The target is a DUF4336 domain-containing protein from Pseudomonadota.

Target sequence: MSLHAVANDLWLVEGPLVDFHGFPYPTRSVIVRLPGGALWIWSPVHLTEGLRREVEALGTIAHLVSPNKLHHLSLSDWHAAYPDAKLWGLPSTLARRRDLAFAGVLGGTPRKTGPG

Starting antibody Fv, numbered sequentially along each chain (H: heavy, L: light; target residues have no prefix): VH: DVQLQESGPSLVKPSQTLSLTCSVTGDSLTSNDWSWIRKFPGNRLEYMGYVDYNGYITYNPSLKSRISITRDTSKNQYYLDLNSVTTEDTATYYCANGNGQYWGQGTLVTVSA VL: DIVLTQSPATLSVTPGNSVSLSCRASQSVGHHLHWYQQKSHESPRLLIKYARTLASGIPSRFSGSGSGTDFTLSINSVETEDFGMYFCQQTKGSPSTFGGGTKLEIK

Backbone model:
């Protein structure tokens, strides 16, 4: 089981180690459920069959947030699996992942409609 | 460059345990998921199970009473044991990473008296 | 188990022509449907992941479409190296399952 409840409507997910400039770097997601059942997933880790089932049981995967470049590689698989989810990222992430249609930029940029 | 290679016996007698090893290079077992898949004569593929990067294991329910998947992260190898085999277990066995991007070359295992 | 039904079982095509291969799921798999090619004596090769996303290193003449229960793999301008077996796989349900395959052969 990958999900660890840390509070009501708040979970942590421990992901795999990734290579960052030669270092094995631990990855972790934070999942927040809003009223109405929409899920925000911060720093999505590697998507597995088991993780997907656990997360879908919590609610609707509505928002995927990539706040740093360590997690942007997993983002395409999450978006491919959940194309209706809105993507959010830092400006540098948007520049690096032009293959993805981001809904907005973290820090108050107006929301941009992405492909559905 | 990620590479997977299956190893083990090519012939197993009925009622014995089929044991295979997958050796992984270019990636760590703790950085991905790792699967076993087999292809029967007649081109039918069956997903047997996987071990995830945290060490959690999921088996195909049709095999659950007979299958064991384990790993040794220090050797960067993971293993398949299939107990009480019959001739119906004759197949080509593949190891693969969880998203199917990398596969071993496959090893044919024949179950015959 | 979720059953994937591939059709046709065999598809004969002249190189240069385009083809479409069908995969139908017995229940919705959302976008969790992947396509593989397997040539004789080779391992499966991932072509399309999550219904529509081209896998790394796969030529752009391959494309995927569909969601839910009906999925299509398209090959524009088939080349001689494309002949072989094609399988779909779903990863929505447990266990993951594969279709029975479509053989693409030279006409």
């Amino acid at each position: 089981m990958s999900l660890h409840a840390v509070a009501n409507d708040l979970w942590l997910v421990e992901g795999p180690l990734v290579d960052f400039h030669g270092f094995p770097y631990p990855t972790r997601s934070v999942i927040v459920r809003l009223p109405g059942g929409a899920l925000w997933i911060w720093s999505p880790v590697h998507l597995t069959e088991g993780l997907r089932r656990e997360v879908e049981a919590l609610g609707t995967i509505a928002h995927l947030v990539s706040p740093n470049k360590l997690h942007h590689l997993s983002l395409s698989d999450w978006h491919a699996a959940y194309p209706d989810a809105k993507l959010w990222g830092l400006p540098s992430t948007l520049a690096r992942r032009r293959d993805l249609a981001f809904a907005g930029v973290l820090g108050g940029t107006p929301r941009k409609t992405g492909p559905g | 460059d990620v590479q997977l290679q299956e190893s083990g016996p090519s012939l197993v007698k009925p009622s014995q345990t089929l044991s295979l090893t997958c050796s992984v290079t270019g990636d760590s077992l703790t950085s991905n998921d790792w699967s076993w898949i087999r292809k029967f004569p007649g081109n039918r593929l069956e997903y047997m199970g996987y071990v995830d990067y945290n060490g959690y294991i999921t088996y195909n329910p049709s095999l659950k009473s007979r299958i064991s998947i384990t790993r040794d992260t220090s050797k960067n190898q993971y293993y398949l044991d299939l107990n009480s085999v019959t001739t119906e277990d004759t197949a080509t066995y593949y190891c693969a990473n969880g998203n199917g991007q990398y596969w071993g070359q496959g090893t044919l295992v024949t179950v015959s008296a | 188990d979720i059953v994937l039904t591939q059709s046709p079982a065999t598809l004969s095509v002249t190189p240069g022509n385009s083809v479409s291969l069908s995969c139908r799921a017995s229940q919705s798999v959302g976008h969790h449907l992947h396509w593989y090619q397997q040539k004789s004596h080779e391992s499966p090769r991932l072509l399309i992941k999550y219904a529509r996303t081209l896998a790394s290193g796969i030529p752009s003449r391959f494309s995927g479409s569909g969601s839910g229960t009906d999925f299509t793999l398209s090959i524009n301008s088939v080349e001689t190296e494309d002949f072989g077996m094609y399988f779909c796989q779903q990863t929505k349900g447990s266990p993951s399952t594969f279709g029975g395959g479509t053989k693409l052969e030279i006409k």

All structures and changes in binding described here are computed predictions, and none has been checked by experiment.

The first mutant has asparagine in place of H:Gly98, phenylalanine in place of L:His32 and histidine in place of L:Lys92. Predicted binding is stronger. In CDR-L1, L:Phe32 keeps the histidine's packing against Arg52 and Ala81 and adds Tyr82, suggesting that a nonpolar ring suits this patch. In CDR-L3, L:His92 trades a salt bridge with Glu56 for hydrogen bonds to Arg52 and Arg53, mostly involving backbone. H:Asn98 in CDR-H3 just reaches Glu49. Elsewhere, H:Asp33 and H:Tyr53 gain hydrogen bonds to His46 and the Glu14 backbone, respectively, while H:Tyr56 leaves Met1. The credit cannot be divided, and all three swaps enter the baseline.

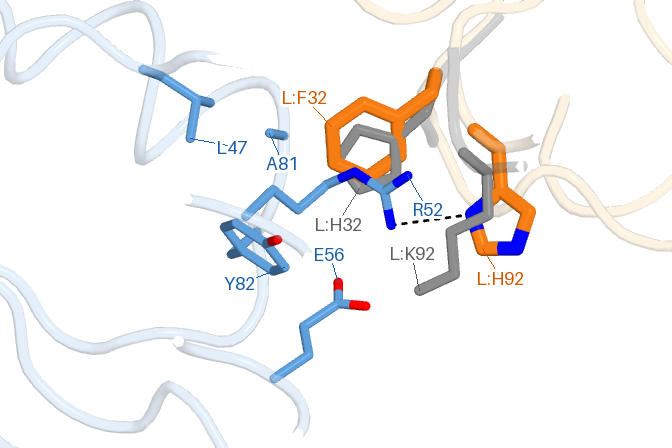
Phenylalanine in place of L:His32 and histidine in place of L:Lys92 near target Arg52, Glu56, Ala81 and Tyr82, with old side chains gray, new ones orange and target residues blue. The close-ups each come from a single predicted structure, whose polar contacts are dashed; some don't hold up in repeat predictions, and the text doesn't count them.

The second mutant takes isoleucine in place of H:Thr30, glutamine in place of H:Asn98 and valine in place of L:Tyr50. The predicted effect is strongly negative, and no reliable complex emerges. The heavy-chain positions have only marginal contacts in the baseline, but L:Tyr50 in CDR-L2 lies against a target helix at Asp77, Ala80 and Ala81. Valine is probably too short to cover that surface.

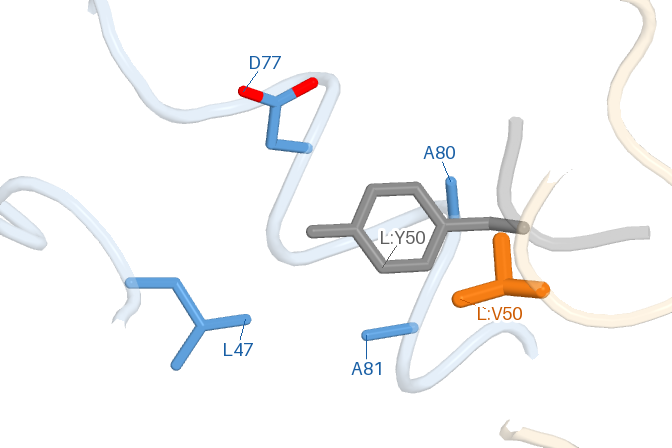
Valine in place of L:Tyr50, beside target Asp77, Ala80 and Ala81.

Next come leucine in place of H:Tyr53, lysine in place of H:Asn98, valine in place of L:Tyr50 and aspartate in place of L:Gly93. Predicted binding is much weaker, with no dependable pose. In the baseline, H:Tyr53 of CDR-H2 hydrogen-bonds to the Glu14 backbone and rests on Gly15, Pro16, His46 and Thr48. Removing both tyrosines plausibly strips broad contacts from both chains.

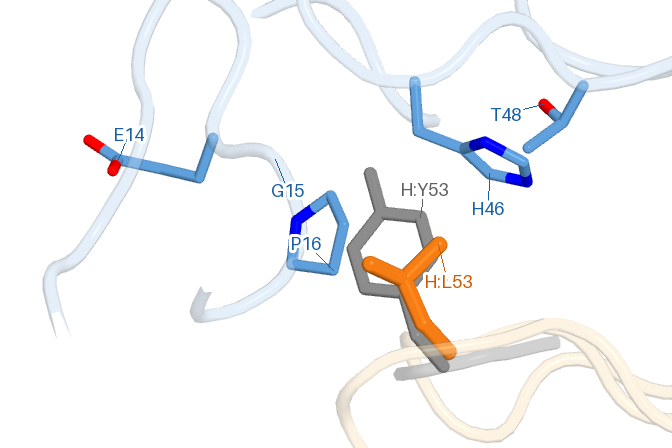
Leucine in place of H:Tyr53, overlaid on the baseline pose near target Glu14, Gly15, Pro16, His46 and Thr48.

The fourth mutant combines glycine in place of H:Thr30, tyrosine in place of H:Asp33, histidine in place of L:Tyr50 and aspartate in place of L:Gly93. The modelled interface deteriorates sharply, leaving the binding mode uncertain. The swaps remove the CDR-H1 carboxylate that bonds to His46, shrink the ring over Ala80 and Ala81, and add a side chain where the glycine backbone bonds to Arg53. Any of these could contribute.

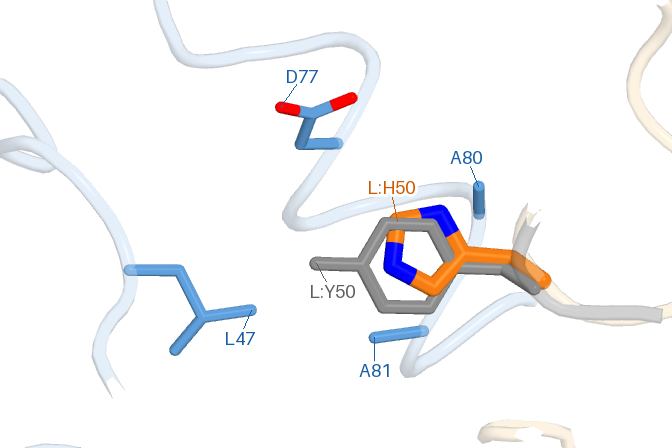
Histidine in place of L:Tyr50, overlaid on the baseline pose near target Asp77, Ala80 and Ala81.

The fifth has glutamate in place of H:Asp33, phenylalanine in place of H:Tyr50, serine in place of L:Phe32 and arginine in place of L:Tyr50. It is expected to reduce affinity greatly and cannot be placed with confidence. Arginine could in principle pair with Asp77, but two light-chain rings around Ala81 give way to polar side chains, which probably suit an alanine surface poorly.

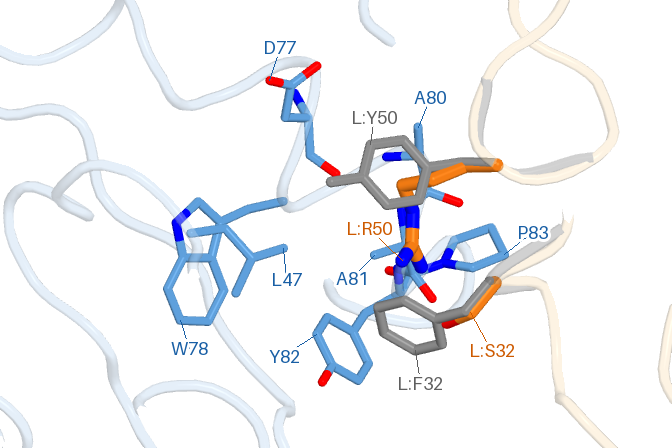
Arginine in place of L:Tyr50 and serine in place of L:Phe32, overlaid on the baseline pose near target Asp77, Ala80, Ala81 and Tyr82.

The sixth carries tryptophan in place of H:Tyr50, arginine in place of H:Tyr53, tyrosine in place of L:Phe32 and phenylalanine in place of L:Tyr50. Predicted binding is far weaker, without a settled pose. The light-chain swaps merely add or remove a hydroxyl, whereas arginine replaces the ring on Gly15 and Pro16, and tryptophan adds bulk near Glu49 and Gly50. Keeping the light-chain positions aromatic is not enough in this combination.

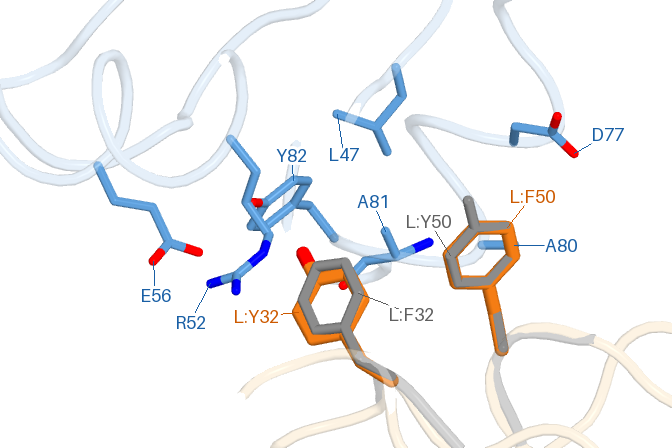
Tyrosine in place of L:Phe32 and phenylalanine in place of L:Tyr50, overlaid on the baseline pose near target Arg52, Asp77, Ala81 and Tyr82.

With serine in place of H:Tyr50, arginine in place of H:Asn98, threonine in place of L:Phe32 and serine in place of L:Thr91, the predicted effect is strongly negative. H:Arg98 forms a salt bridge with Glu49, and L:Ser91 makes a backbone hydrogen bond to Arg52. However, neither H:Ser50 nor L:Thr32 keeps a steady contact, and L:His31 loses Ala81. The new polar links apparently cannot repay the lost packing.

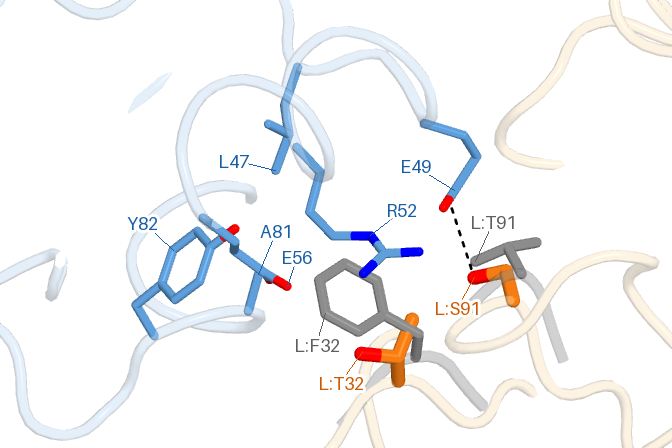
Threonine in place of L:Phe32 and serine in place of L:Thr91, near target Glu49, Arg52, Ala81 and Tyr82.

The eighth mutant has serine in place of H:Asn54, aspartate in place of H:Asn98, tyrosine in place of L:His31 and phenylalanine in place of L:Leu33. Predicted binding is weaker. L:Tyr31 packs against Ala81 and Pro83 as histidine does, and L:33 stays clear of the target. The heavy chain loses faint contacts with Glu14 and Glu49, along with the bond from H:Asp33 to His46. Repulsion between H:Asp98 and Glu49 may play a part.

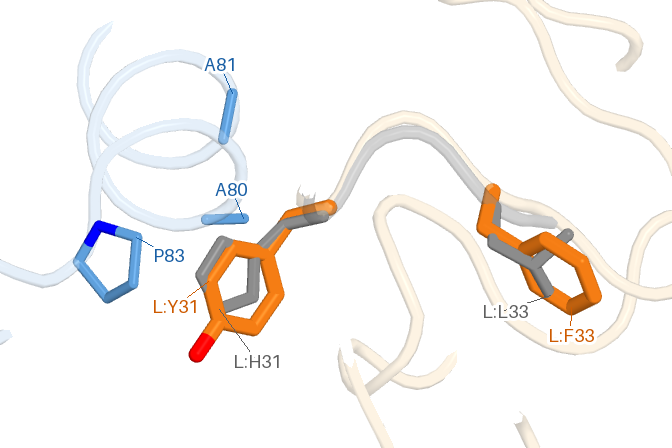
Tyrosine in place of L:His31 and phenylalanine in place of L:Leu33, near target Ala80, Ala81 and Pro83.

The ninth brings arginine in place of H:Asn32, isoleucine in place of H:Tyr53 and aspartate in place of L:Gly93. The modelled interface deteriorates markedly. Isoleucine still touches Gly15 and Pro16 but gives up Glu14, His46 and Thr48, and H:Arg32 finds no stable partner. CDR-L3 loses the bond from L:93 to Arg53 and one from L:His92 to Arg52, which a new backbone bond from L:Ser94 to Glu49 seems not to offset.

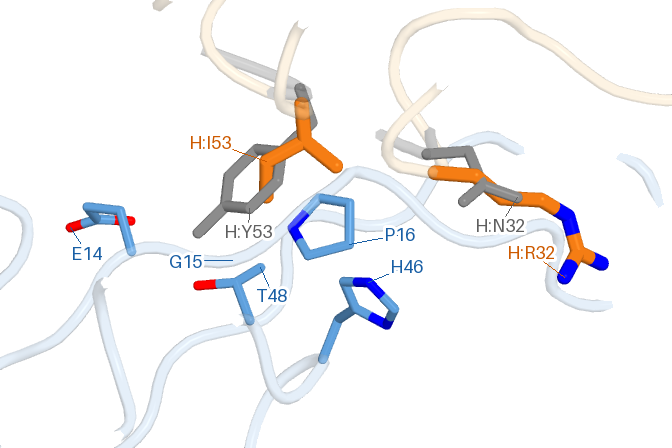
Isoleucine in place of H:Tyr53 and arginine in place of H:Asn32, near target Gly15, Pro16, His46 and Thr48.

The tenth uses tryptophan in place of H:Thr30, serine in place of H:Asp33, methionine in place of H:Tyr53 and tryptophan in place of L:Tyr50. A large reduction in affinity is expected, and the pose is unresolved. Flexible methionine may be a poor substitute for a flat ring on Pro16, but the contacts with His46 and the Asp77 helix are altered too, so the cause remains open.

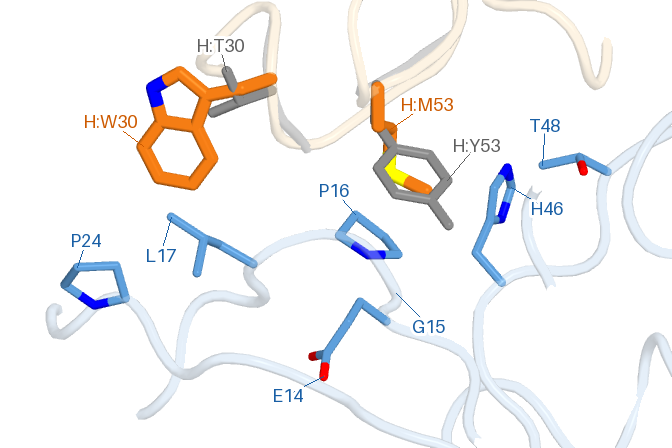
Methionine in place of H:Tyr53 and tryptophan in place of H:Thr30, overlaid on the baseline pose near target Gly15, Pro16, Leu17 and His46.

For histidine in place of H:Asn98, aspartate in place of L:Phe32 and histidine in place of L:Thr91, predicted binding is much weaker. No trustworthy complex is obtained. Although Arg52 offers aspartate a possible partner, the swap puts a charge where a ring meets Ala81 and Tyr82, a likely penalty.

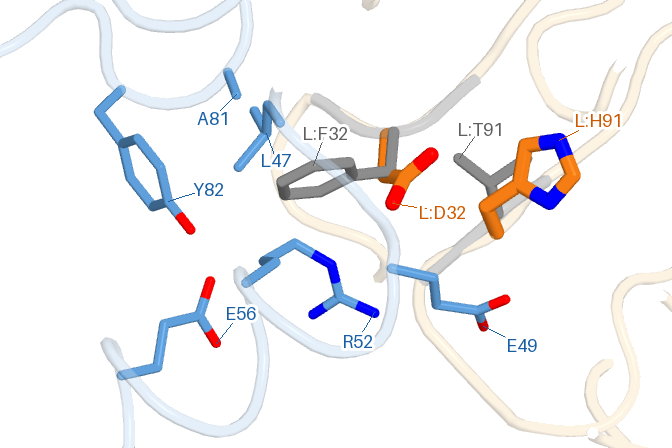
Aspartate in place of L:Phe32 and histidine in place of L:Thr91, near target Arg52, Ala81 and Tyr82.

The twelfth mutant has isoleucine in place of H:Tyr53, glycine in place of L:Thr53 and histidine in place of L:Thr91. The predicted effect is heavily negative. This time isoleucine retains only Thr48, again covering less than tyrosine. L:His91 makes a backbone bond to Arg52, but L:53 no longer brushes Ala80, L:His31 leaves Ala81 and L:Gly93 loses its bond to Arg53.

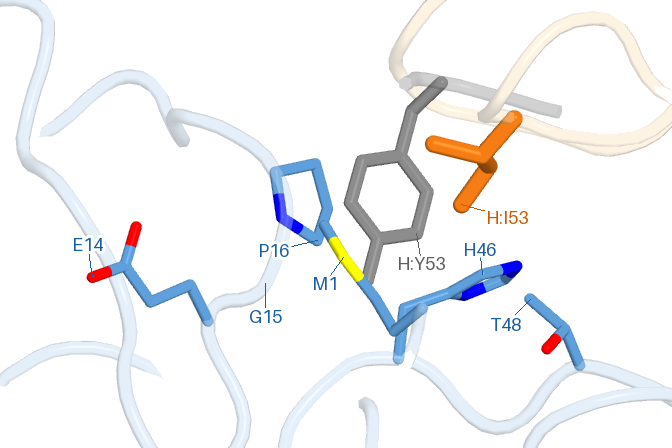
Isoleucine in place of H:Tyr53, near target Glu14, Gly15, Pro16, His46 and Thr48.

The thirteenth pairs tyrosine in place of H:Asp33 and phenylalanine in place of H:Tyr53 with methionine in place of L:Thr53 and arginine in place of L:Ser94. The modelled interface deteriorates severely, with no convincing pose. Phenylalanine keeps the ring at H:53, so suspicion also falls on the lost carboxylate at His46 and on a positive charge introduced near Arg53.

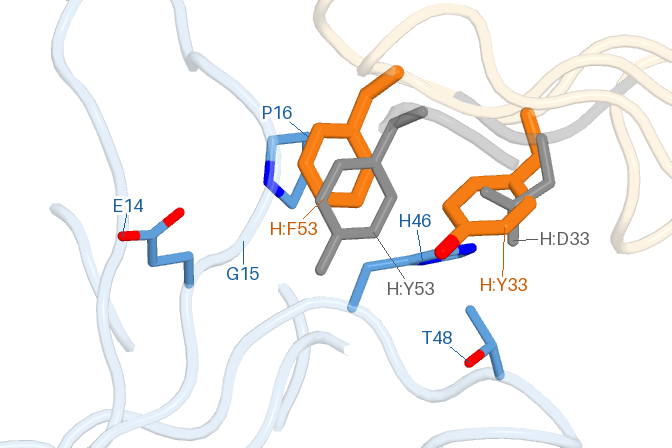
Phenylalanine in place of H:Tyr53 and tyrosine in place of H:Asp33, near target Glu14, Pro16, His46 and Thr48.

The fourteenth has tryptophan in place of H:Tyr53, serine in place of H:Asn54, tyrosine in place of L:His31 and lysine in place of L:His92. It is expected to enhance affinity. H:Trp53 lies across Glu14, Gly15 and Pro16, without the tyrosine's hydrogen bond or its reach to His46 and Thr48, while H:Asp33 now packs against His46. The restored L:Lys92 regains the Glu56 salt bridge and keeps the backbone bonds to Arg52 and Arg53, despite the nearby like charge of Arg52. L:Tyr31 holds only Pro83, and H:Ser54 has no lasting contact. Those two swaps also appear in the eighth mutant, making the broad indole and the lysine likelier contributors, though neither is isolated. All four pass into the new baseline.

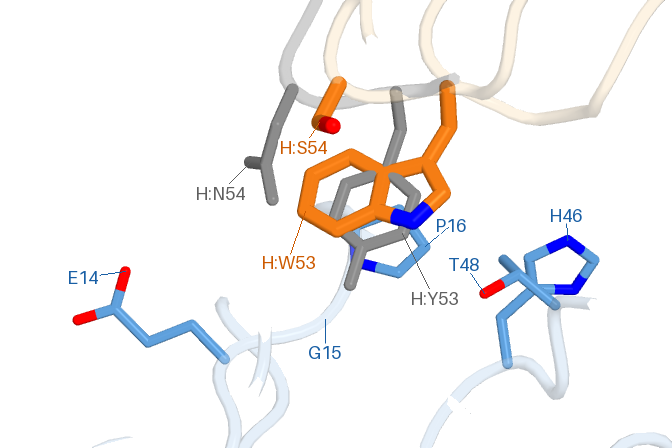
Tryptophan in place of H:Tyr53 and serine in place of H:Asn54, near target Glu14, Gly15 and Pro16.

The fifteenth takes arginine in place of H:Ser31, glutamate in place of H:Asp33, phenylalanine in place of H:Tyr50 and tyrosine in place of L:Gly93. Predicted binding is weaker than for the new baseline. H:Phe50 packs against Glu49, but H:Arg31 only skims the loop around Leu17, and L:Tyr93 only grazes Arg52 and Arg53. H:Glu33 abandons His46 for Thr48, suggesting that side-chain length matters here as well as charge.

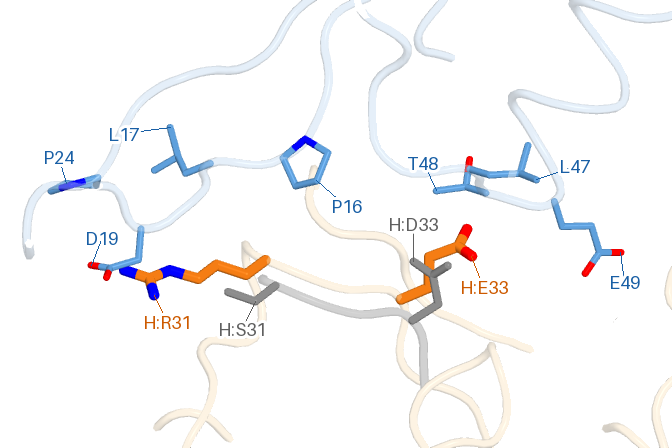
Glutamate in place of H:Asp33 and arginine in place of H:Ser31, near target Pro16, Leu17, Asp19 and Thr48.

The sixteenth has serine in place of H:Asp52, isoleucine in place of H:Trp53, valine in place of L:Phe32 and methionine in place of L:Tyr50. The predicted effect is strongly negative, and the pose is unreliable. H:Asp52 has no steady target contact to lose, while the other swaps replace packing rings with aliphatic groups. Hydrophobicity alone seems insufficient.

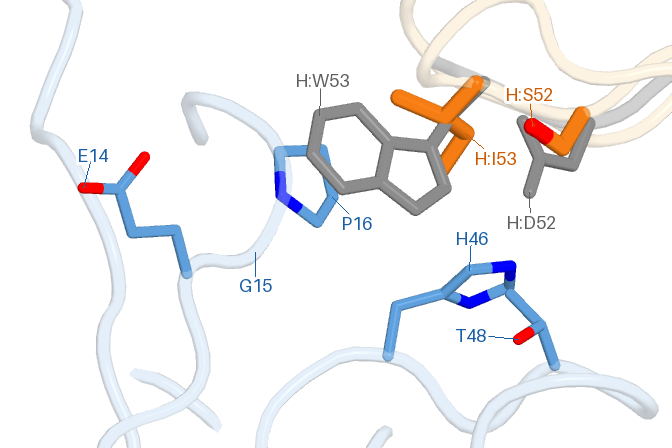
Isoleucine in place of H:Trp53 and serine in place of H:Asp52, overlaid on the baseline pose near target Glu14, Gly15 and Pro16.

The seventeenth carries phenylalanine in place of L:Tyr50, glycine in place of L:Thr91, asparagine in place of L:Lys92 and tyrosine in place of L:Gly93. Predicted binding is far weaker, with no well-defined complex. Asparagine cannot form the Glu56 salt bridge, and rewriting three consecutive residues may distort the backbone that bonds to Arg52 and Arg53. The missing hydroxyl at L:50 cannot be judged separately.

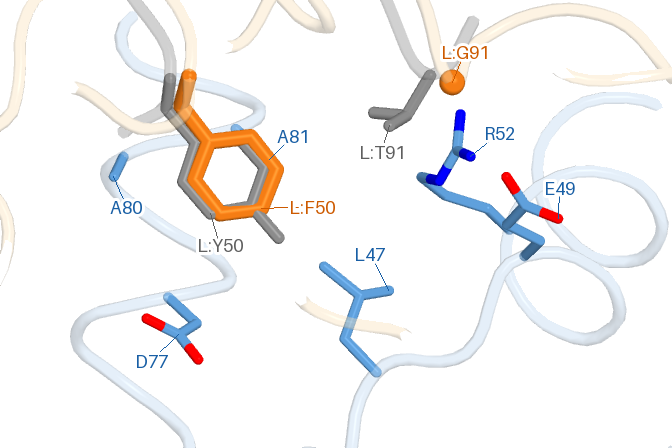
Phenylalanine in place of L:Tyr50 and glycine in place of L:Thr91, near target Arg52, Asp77, Ala80 and Ala81.

The best design overall is the fourteenth mutant, which differs from the start by H:Trp53, H:Ser54, H:Asn98, L:Tyr31 and L:Phe32. Its predicted binding is much stronger than the starting antibody's, and its interface is modelled with moderate confidence.

Final sequence: VH: DVQLQESGPSLVKPSQTLSLTCSVTGDSLTSNDWSWIRKFPGNRLEYMGYVDWSGYITYNPSLKSRISITRDTSKNQYYLDLNSVTTEDTATYYCANNNGQYWGQGTLVTVSA VL: DIVLTQSPATLSVTPGNSVSLSCRASQSVGYFLHWYQQKSHESPRLLIKYARTLASGIPSRFSGSGSGTDFTLSINSVETEDFGMYFCQQTKGSPSTFGGGTKLEIK

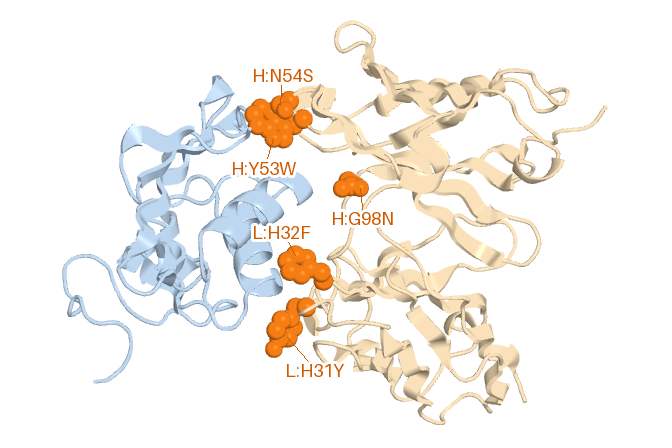
The whole final complex, with the target pale blue, the binder pale orange and side chains that differ from the start as orange spheres.

Against this target, the predictions favor broad aromatic packing at three sites: tryptophan at H:53 over Glu14, Gly15 and Pro16, phenylalanine at L:32 against Arg52, Ala81 and Tyr82, and tyrosine at L:50 over Asp77, Ala80 and Ala81. L:Tyr31 and L:Arg52 extend the packing to Pro83. The favored polar contacts are a short aspartate at H:33 for His46, lysines at L:49 and L:92 for Asp77 and Glu56, and CDR-L3 backbone bonds to Arg52 and Arg53.

The predictions disfavor aliphatic, small polar or charged replacements for the three central rings, and larger side chains at L:93. Every mutant that changes L:Tyr50, L:Phe32 or H:Asp33 has weaker predicted binding, even when the swap is conservative. Since swaps always come in groups, these preferences are inferred from recurring patterns and are not established for any single residue.